# A Helical Minibinder Against a Bacterial YbaK Domain

A phenylalanine on one strand of the target, a bacterial YbaK/aminoacyl-tRNA synthetase-associated domain-containing protein, meets side chains from both helices of an 80-residue minibinder. Around it lie nonpolar patches, aspartates and several arginines. All structures and binding effects described here come from computation, not from measurement.

Target sequence: MSVSEGVERGVVERLESAGAEYEMFEIDPDFADTAQFCEKYGFPLEKSGNTIVVASKRGAKKYCVCIVAAADRLDVNKRVKGLMEVSRASFASADETMELTGMMIGGVTPFGLPEDLPIYADAKLRDLDYVILGGGSRSFKLKMAPAELGKLGNLEFIEGLSLPPRGT

Starting binder sequence: MKKLSKKQKDMLEQFLEYKRQFLSYKARLERKKNAILKSKEAKTKAGIKEVRLLEGYARSFTIFLNLFYEYFEDFMEENA

Here is the predicted structure of the unmutated complex.
């Protein structure tokens, strides 16, 4: 059994236990990064979500997971820092991400994570008819209505989680 | 000419450390890839798939480092 198969099983188990409706599909891992994925498989960029692990950088170590549209930027400096109630927050390192999630940067999904890990999803995602998310590895994607994210007991929808793209 | 504030100096140090750790992790992925390419596994279906996955994750690290750079720029501007 490959490492990706264990992660995939955990993702499916979490989705099934939450009673979520979703589609999981295999992709060519060479096209897993959002822009390449959208071009190759014909999905609009604005319906793809980025899942990002954030870590405190001062005081007691805290983590959270954030989901924003791929076309937007996560507001770590103000919004996430405030949600975590810390004096400094930043992207988790590659090692922190792997240790916490069992997933590599570029393949992180909110499903199959420790249940005491807070997940903050940008409230703007609810305006979409569906969102594409990572499946836990570069080989899989998930498609679901954004409301299905709310079935995770550790997930909150947050107003103002994102910033507009730079340079527009 | 403008000197950095204490917050900006702290953030610059944090950015440089994050970049170093990220590049170090990316280098580990490249070494794993190269070891497979030098082995008999390079010709197997499993080895070819693993090399492609490692190359893909190395690209993702570059994308995420660029995202961090945008966060760093936002911080520097906000704390000028």
């Amino acid at each position: 059994m490959s490492v990706s198969e264990g992660v995939e099983r955990g993702v499916v188990e979490r989705l099934e236990s939450a009673g979520a409706e979703y589609e999981m599909f295999e992709i060519d891992p060479d096209f897993a990064d959002t822009a390449q994925f959208c071009e190759k498989y014909g999905f609009p960029l604005e319906k793809s979500g980025n899942t990002i692990v954030v870590a405190s950088k001062r005081g007691a170590k805290k983590y959270c997971v954030c989901i924003v549209a791929a076309a937007d930027r996560l507001d770590v400096n103000k919004r996430v820092k405030g949600l975590m109630e810390v004096s400094r927050a930043s992207f988790a390192s590659a090692d922190e991400t792997m240790e916490l999630t069992g997933m590599m940067i570029g393949g992180v999904t909110p499903f199959g994570l420790p249940e005491d890990l807070p997940i903050y999803a940008d409230a703007k995602l609810r305006d979409l008819d569906y969102v594409i998310l990572g499946g836990g590895s570069r080989s899989f994607k998930l498609k679901m209505a954004p409301a299905e994210l709310g079935k995770l007991g550790n997930l909150e929808f947050i107003e103002g989680l994102s910033l507009p793209p730079r340079g527009t | 000419m403008k000197k950095l504030s204490k917050k900006q100096k702290d953030m610059l140090e944090q950015f440089l450390e994050y970049k170093r750790q990220f590049l170090s992790y990316k280098a580990r992925l490249e070494r794993k890839k190269n070891a497979i390419l030098k082995s008999k596994e390079a010709k197997t279906k499993a080895g070819i798939k693993e090399v492609r996955l490692l190359e893909g994750y190395a690209r993702s690290f570059t994308i995420f480092l660029n995202l961090f750079y945008e966060y760093f720029e936002d911080f520097m501007e906000e704390n000028a």

That phenylalanine is the target's Phe91, and the binder's Tyr18, Leu67 and Phe68 rest against it. Each trial is compared with the working design, the best variant up to that point.

## The central patch and its borders

Trial 1 combines p.Phe22Ser, p.Ser60Asn and p.Asp74Tyr, and the mutant looks like a large step backward in predicted binding. In the starting binder, Phe22 covers target Ala94 and Ile105, Ser60 hydrogen-bonds to target Asp33 and Arg138, and Asp74 pairs with target Arg73 and Arg166. The variant cannot be placed reliably on the target. Lost packing, disturbed hydrogen bonds and a missing charge may each contribute, and none of the edits is kept.

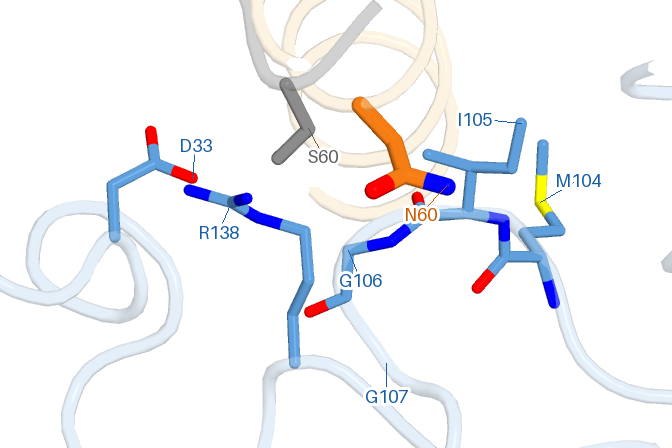
The p.Ser60Asn edit, laid onto the earlier pose, with the old side chain gray, the new one orange, and target residues including Asp33, Ile105 and Arg138 blue. Only one of the repeated predictions is pictured each time, with dashes for its possible hydrogen bonds; the text goes by what most predictions agree on, which may be fewer bonds.

Under p.Phe64His, in trial 2, predicted binding is better. On the binder's second helix, Phe64 lies against target Ile52 and Ile105, and histidine keeps both contacts while adding target Phe91. A smaller, more polar ring may fit this spot more comfortably. His64 enters the working design.

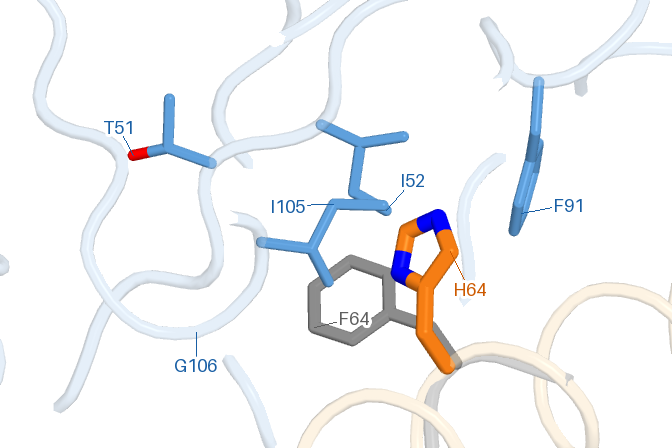
The p.Phe64His edit among target Ile52, Phe91 and Ile105.

## The Asn77 loop and the Ala94 helix of the target

Think of p.Tyr71Asn, trial 3, as an upgrade to modelled binding. The binder's tyrosine spreads across target Val76, Asn77, Ser90 and Phe91 and hydrogen-bonds to Ser90. Asparagine retains only the Phe91 contact and the backbone hydrogen bond to Asn77. The contacts alone do not explain the gain, though the bulky ring may be awkward to accommodate. Asn71 is carried forward.

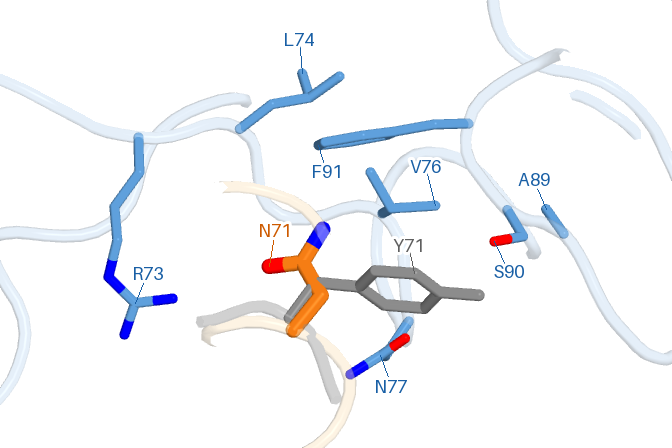
The p.Tyr71Asn edit beside target Val76, Asn77, Ser90 and Phe91.

In trial 4, the p.Gln21Asp mutant looks like a wash in the predictions. Gln21, on the binder's first helix, only grazes target Ser93, and aspartate finds no lasting partner. There is apparently little to lose here, and Gln21 stays.

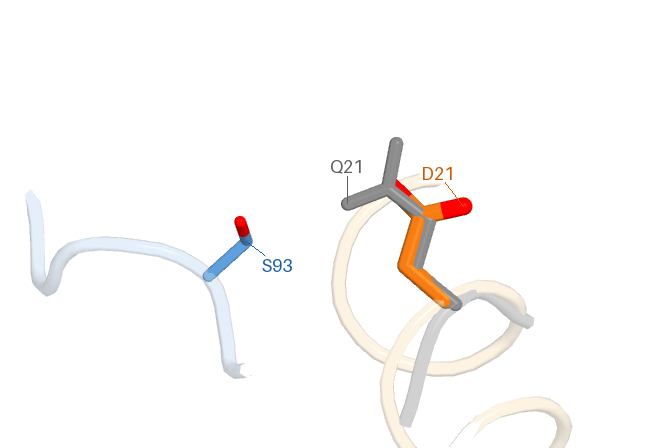
The p.Gln21Asp edit near target Ser93.

Under p.Phe22Arg, p.Arg59Lys and p.Asp74His, together in trial 5, computed binding is far worse. Binder Phe22 and Asp74 start with the same partners as in trial 1, while binder Arg59 hydrogen-bonds to the backbone of target Asp30, close to the like charge of target Arg138. No dependable bound arrangement emerges, and the variant is dropped. Placing a charge on a nonpolar patch could be costly, as could removing an acid from two arginines. Trial 1 also alters positions 22 and 74, but neither trial separates their effects.

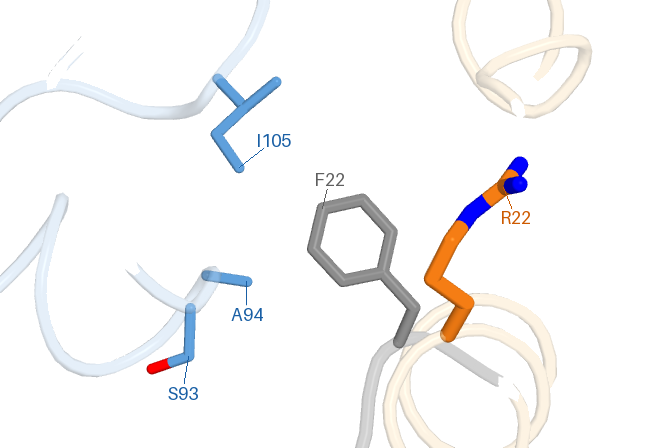
The p.Phe22Arg edit, laid onto the earlier pose, with target Ser93, Ala94 and Ile105.

Think of p.Asn71Gln, trial 6, as neutral for predicted binding. The longer amide keeps the backbone hydrogen bond to target Asn77 and trades target Phe91 for Val76, Asn77 and Ser90, adding hydrogen bonds to the latter two and to the backbone of Ala89. Binder Tyr18 and Phe68 also gain contacts, with target Ala92 and Ser90 respectively. The richer network brings no advantage, perhaps because polar groups must give up water to form it. Asn71 remains.

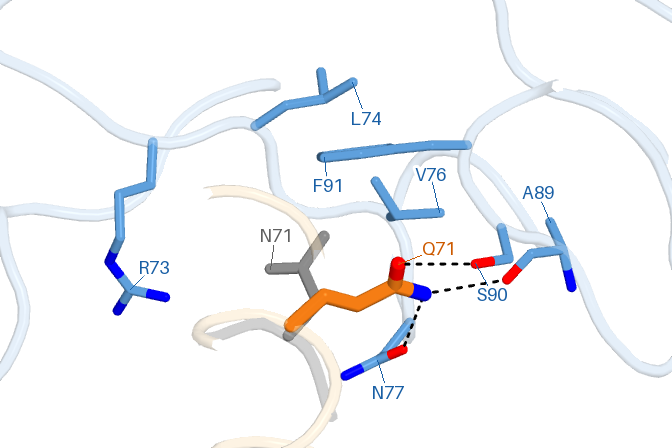
The p.Asn71Gln edit beside target Val76, Asn77, Ala89 and Ser90.

## The charged edges and the packing between them

Trial 7 joins p.Arg52Asn, p.Phe61Met and p.Glu78Tyr, and the mutant looks like a major setback for modelled binding. In the working design, Arg52 forms a salt bridge with target Asp30, Glu78 forms one with target Lys78, and Phe61 sits against target Ala94 and Ile105. The edits remove two complementary charges and swap a rigid ring for a flexible chain. With no trustworthy model of the complex, the loss cannot be apportioned, and all three are discarded.

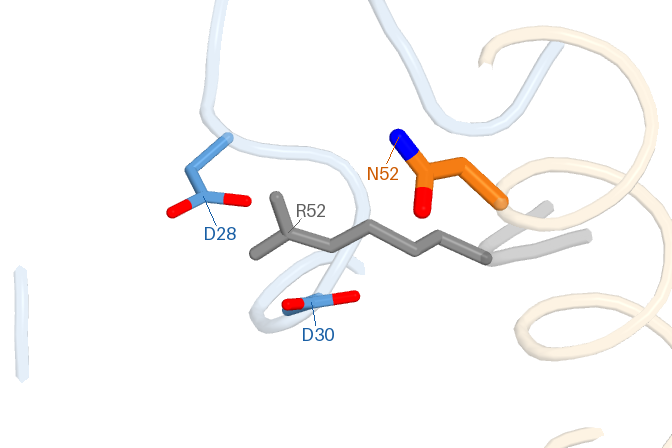
The p.Arg52Asn edit, laid onto the earlier pose, with target Asp28 and Asp30.

Under p.Tyr25Arg, in trial 8, binding is predicted to be worse. Binder Tyr25 lies along Ala94 and Asp95 on a target helix. Arginine exchanges that packing for a salt bridge with Asp95, while binder Arg52 gains packing against target Asp30. The charge pair seems a poor substitute for the broad face of the ring, and Tyr25 is retained.

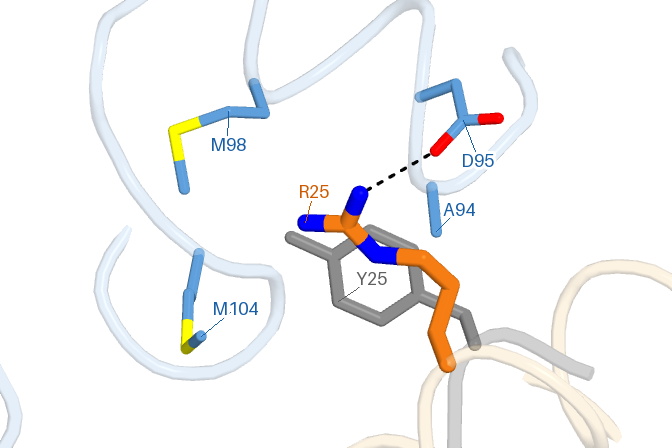
The p.Tyr25Arg edit facing target Ala94, Asp95, Met98 and Met104.

Think of p.Tyr18Leu, trial 9, as an even trade in computed binding. Binder Tyr18 touches target Phe91 and hydrogen-bonds to the backbone of target Ala92. Leucine loses the bond but contacts both Phe91 and neighbouring Ser93, which suggests that nonpolar bulk is enough here. The working design keeps tyrosine.

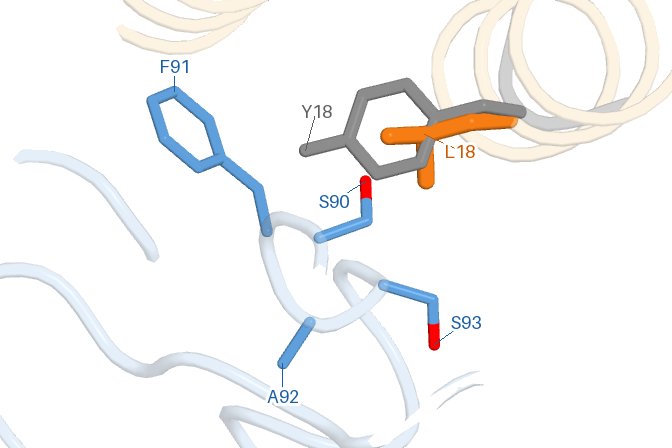
The p.Tyr18Leu edit against target Phe91, Ala92 and Ser93.

In trial 10, the p.Glu73Ile mutant looks like a wash for predicted binding. Binder Glu73 both leans on target Arg166 and forms a salt bridge with it, and isoleucine preserves only the packing. Binder Asp74 and Glu77 also pair with this arginine, which may make a third acid redundant. The edit is not adopted.

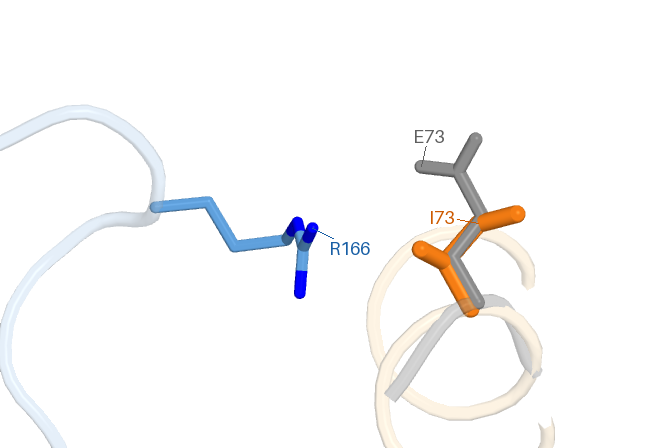
The p.Glu73Ile edit beside target Arg166.

## The target's basic loops and central surface

Under p.Gln14Ile, p.Phe22Gln and p.His64Gln, combined in trial 11, predicted binding is far better. Binder Gln14 touches target Lys57 and hydrogen-bonds to target Arg88 and Ser90. Isoleucine instead nestles against target Lys57, Arg58 and Arg88, whose side chains offer hydrocarbon stems beneath their charged tips. Binder Gln22 replaces ring packing on target Ala94 and Ile105 with a hydrogen bond to the Ala94 backbone. Binder Gln64 keeps target Phe91 and Ile105 but releases Ile52.

Elsewhere, binder Glu13 gains a salt bridge with target Arg58, and binder Gln21 and Ser60 settle against target Ser93 and Ile105 respectively. Binder Tyr18 loses its bond to the target backbone. No single edit can be credited, but position 22 evidently need not be aromatic in this setting. All three enter the working design.

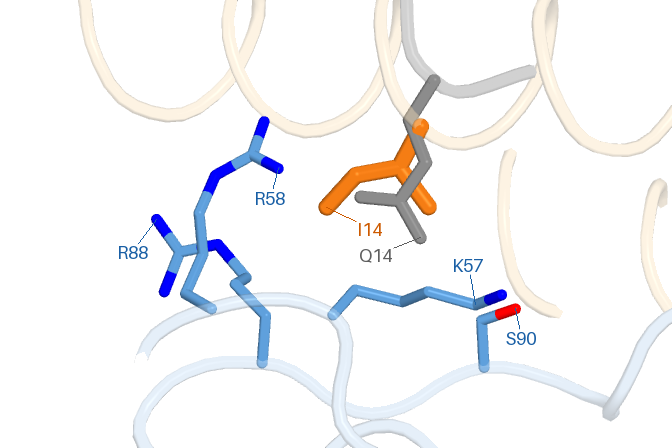
The p.Gln14Ile edit among target Lys57, Arg58, Arg88 and Ser90.

Think of p.Leu53Met, trial 12, as a neutral edit for modelled binding. Binder Leu53 rests on target Pro29, and methionine reaches target Arg138 as well, while binder Ser60 loses its contact with target Ile105. These small shifts may cancel. Leu53 stays.

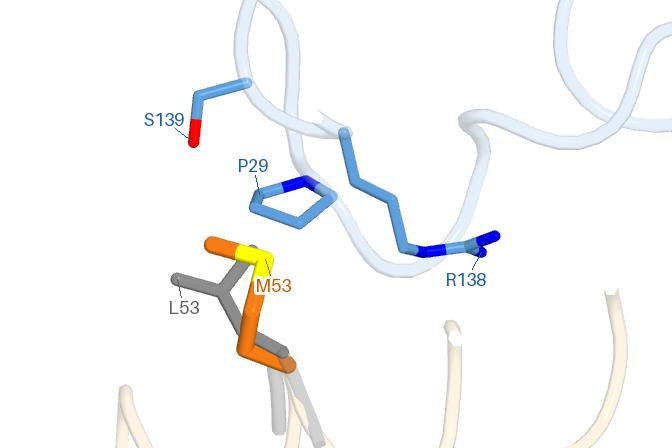
The p.Leu53Met edit near target Pro29, Arg138 and Ser139.

In trial 13, the p.Ile14Val mutant looks level with the working design in predicted binding. Valine, one carbon smaller, keeps target Lys57 and Arg88 but loses Arg58, while binder Met11 picks up a contact with Arg88. Either branched side chain seems to serve, and Ile14 is kept.

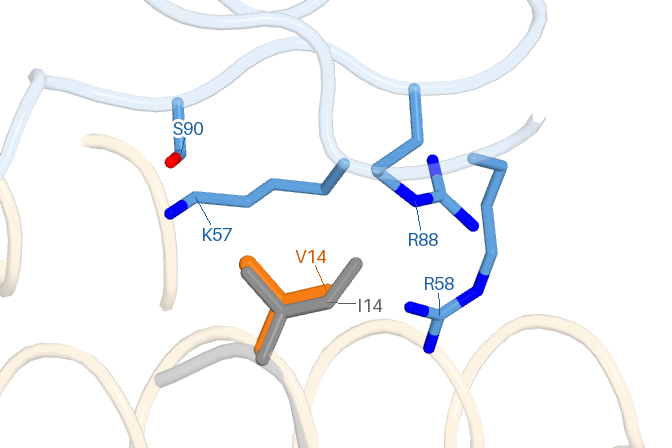
The p.Ile14Val edit among target Lys57, Arg58, Arg88 and Ser90.

## The Phe91 strand and the Arg166 edge of the target

Under p.Phe68Val, in trial 14, computed binding is essentially unaffected. Binder Phe68 spans target Val76, Ser90 and Phe91, whereas valine reaches only Phe91. Binder Glu70 also loses its packing and salt bridge with target Arg73, and binder Asn71 its hydrogen bond to the backbone of target Leu74. The contacts do not explain why these losses cost so little. Phe68 remains.

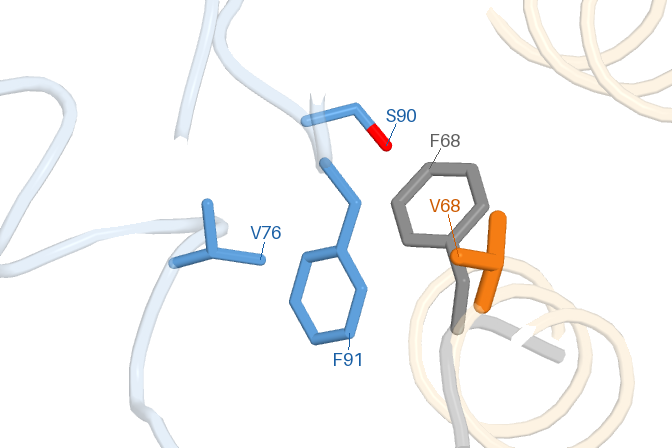
The p.Phe68Val edit against target Val76, Ser90 and Phe91.

Think of p.Glu73Ile, repeated in trial 15 on the updated working design, as neutral again for predicted binding. Isoleucine still lies against target Arg166 without the salt bridge, supporting the inference that this charge is dispensable. The working design is unchanged.

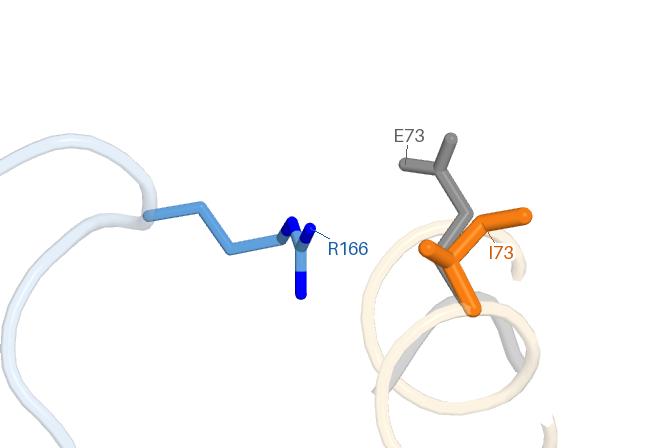
The p.Glu73Ile edit with target Arg166.

## The interface as a whole

The best design overall is that of trial 11, predicted to bind far better than the start. Its net edits are p.Gln14Ile, p.Phe22Gln, p.Phe64Gln and p.Tyr71Asn.

Final binder sequence: MKKLSKKQKDMLEIFLEYKRQQLSYKARLERKKNAILKSKEAKTKAGIKEVRLLEGYARSFTIQLNLFYENFEDFMEENA

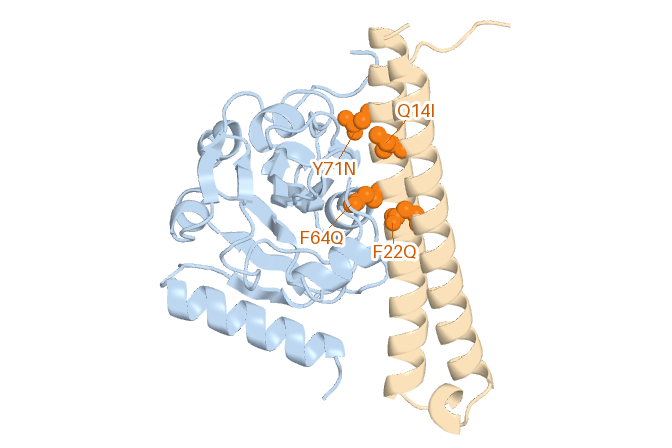
The whole final complex, with the target pale blue, the binder pale orange, and side chains that differ from the start as orange spheres.

The predictions favor a binder that surrounds target Phe91 with positions 18, 64, 67 and 68, and covers target Ala94, Met104 and Ile105 with Tyr25, Tyr57 and Phe61. Smaller nonpolar residues suffice at 18 or 68, while tyrosine is preferred to arginine at 25. Histidine outranks phenylalanine at 64, and an amide suits 71 better than tyrosine. A branched nonpolar residue at 14 and glutamines at 22 and 64 are favored as a set.

Around this core, the favored design keeps Ser60 between target Asp33 and Arg138, and Asp74 between target Arg73 and Arg166, though neither is tested alone. Binder positions 21, 53 and 73 accept the substitutions tried. The predictions argue most strongly against removing core packing and complementary charges together, and they give no reason to add contacts merely for their number.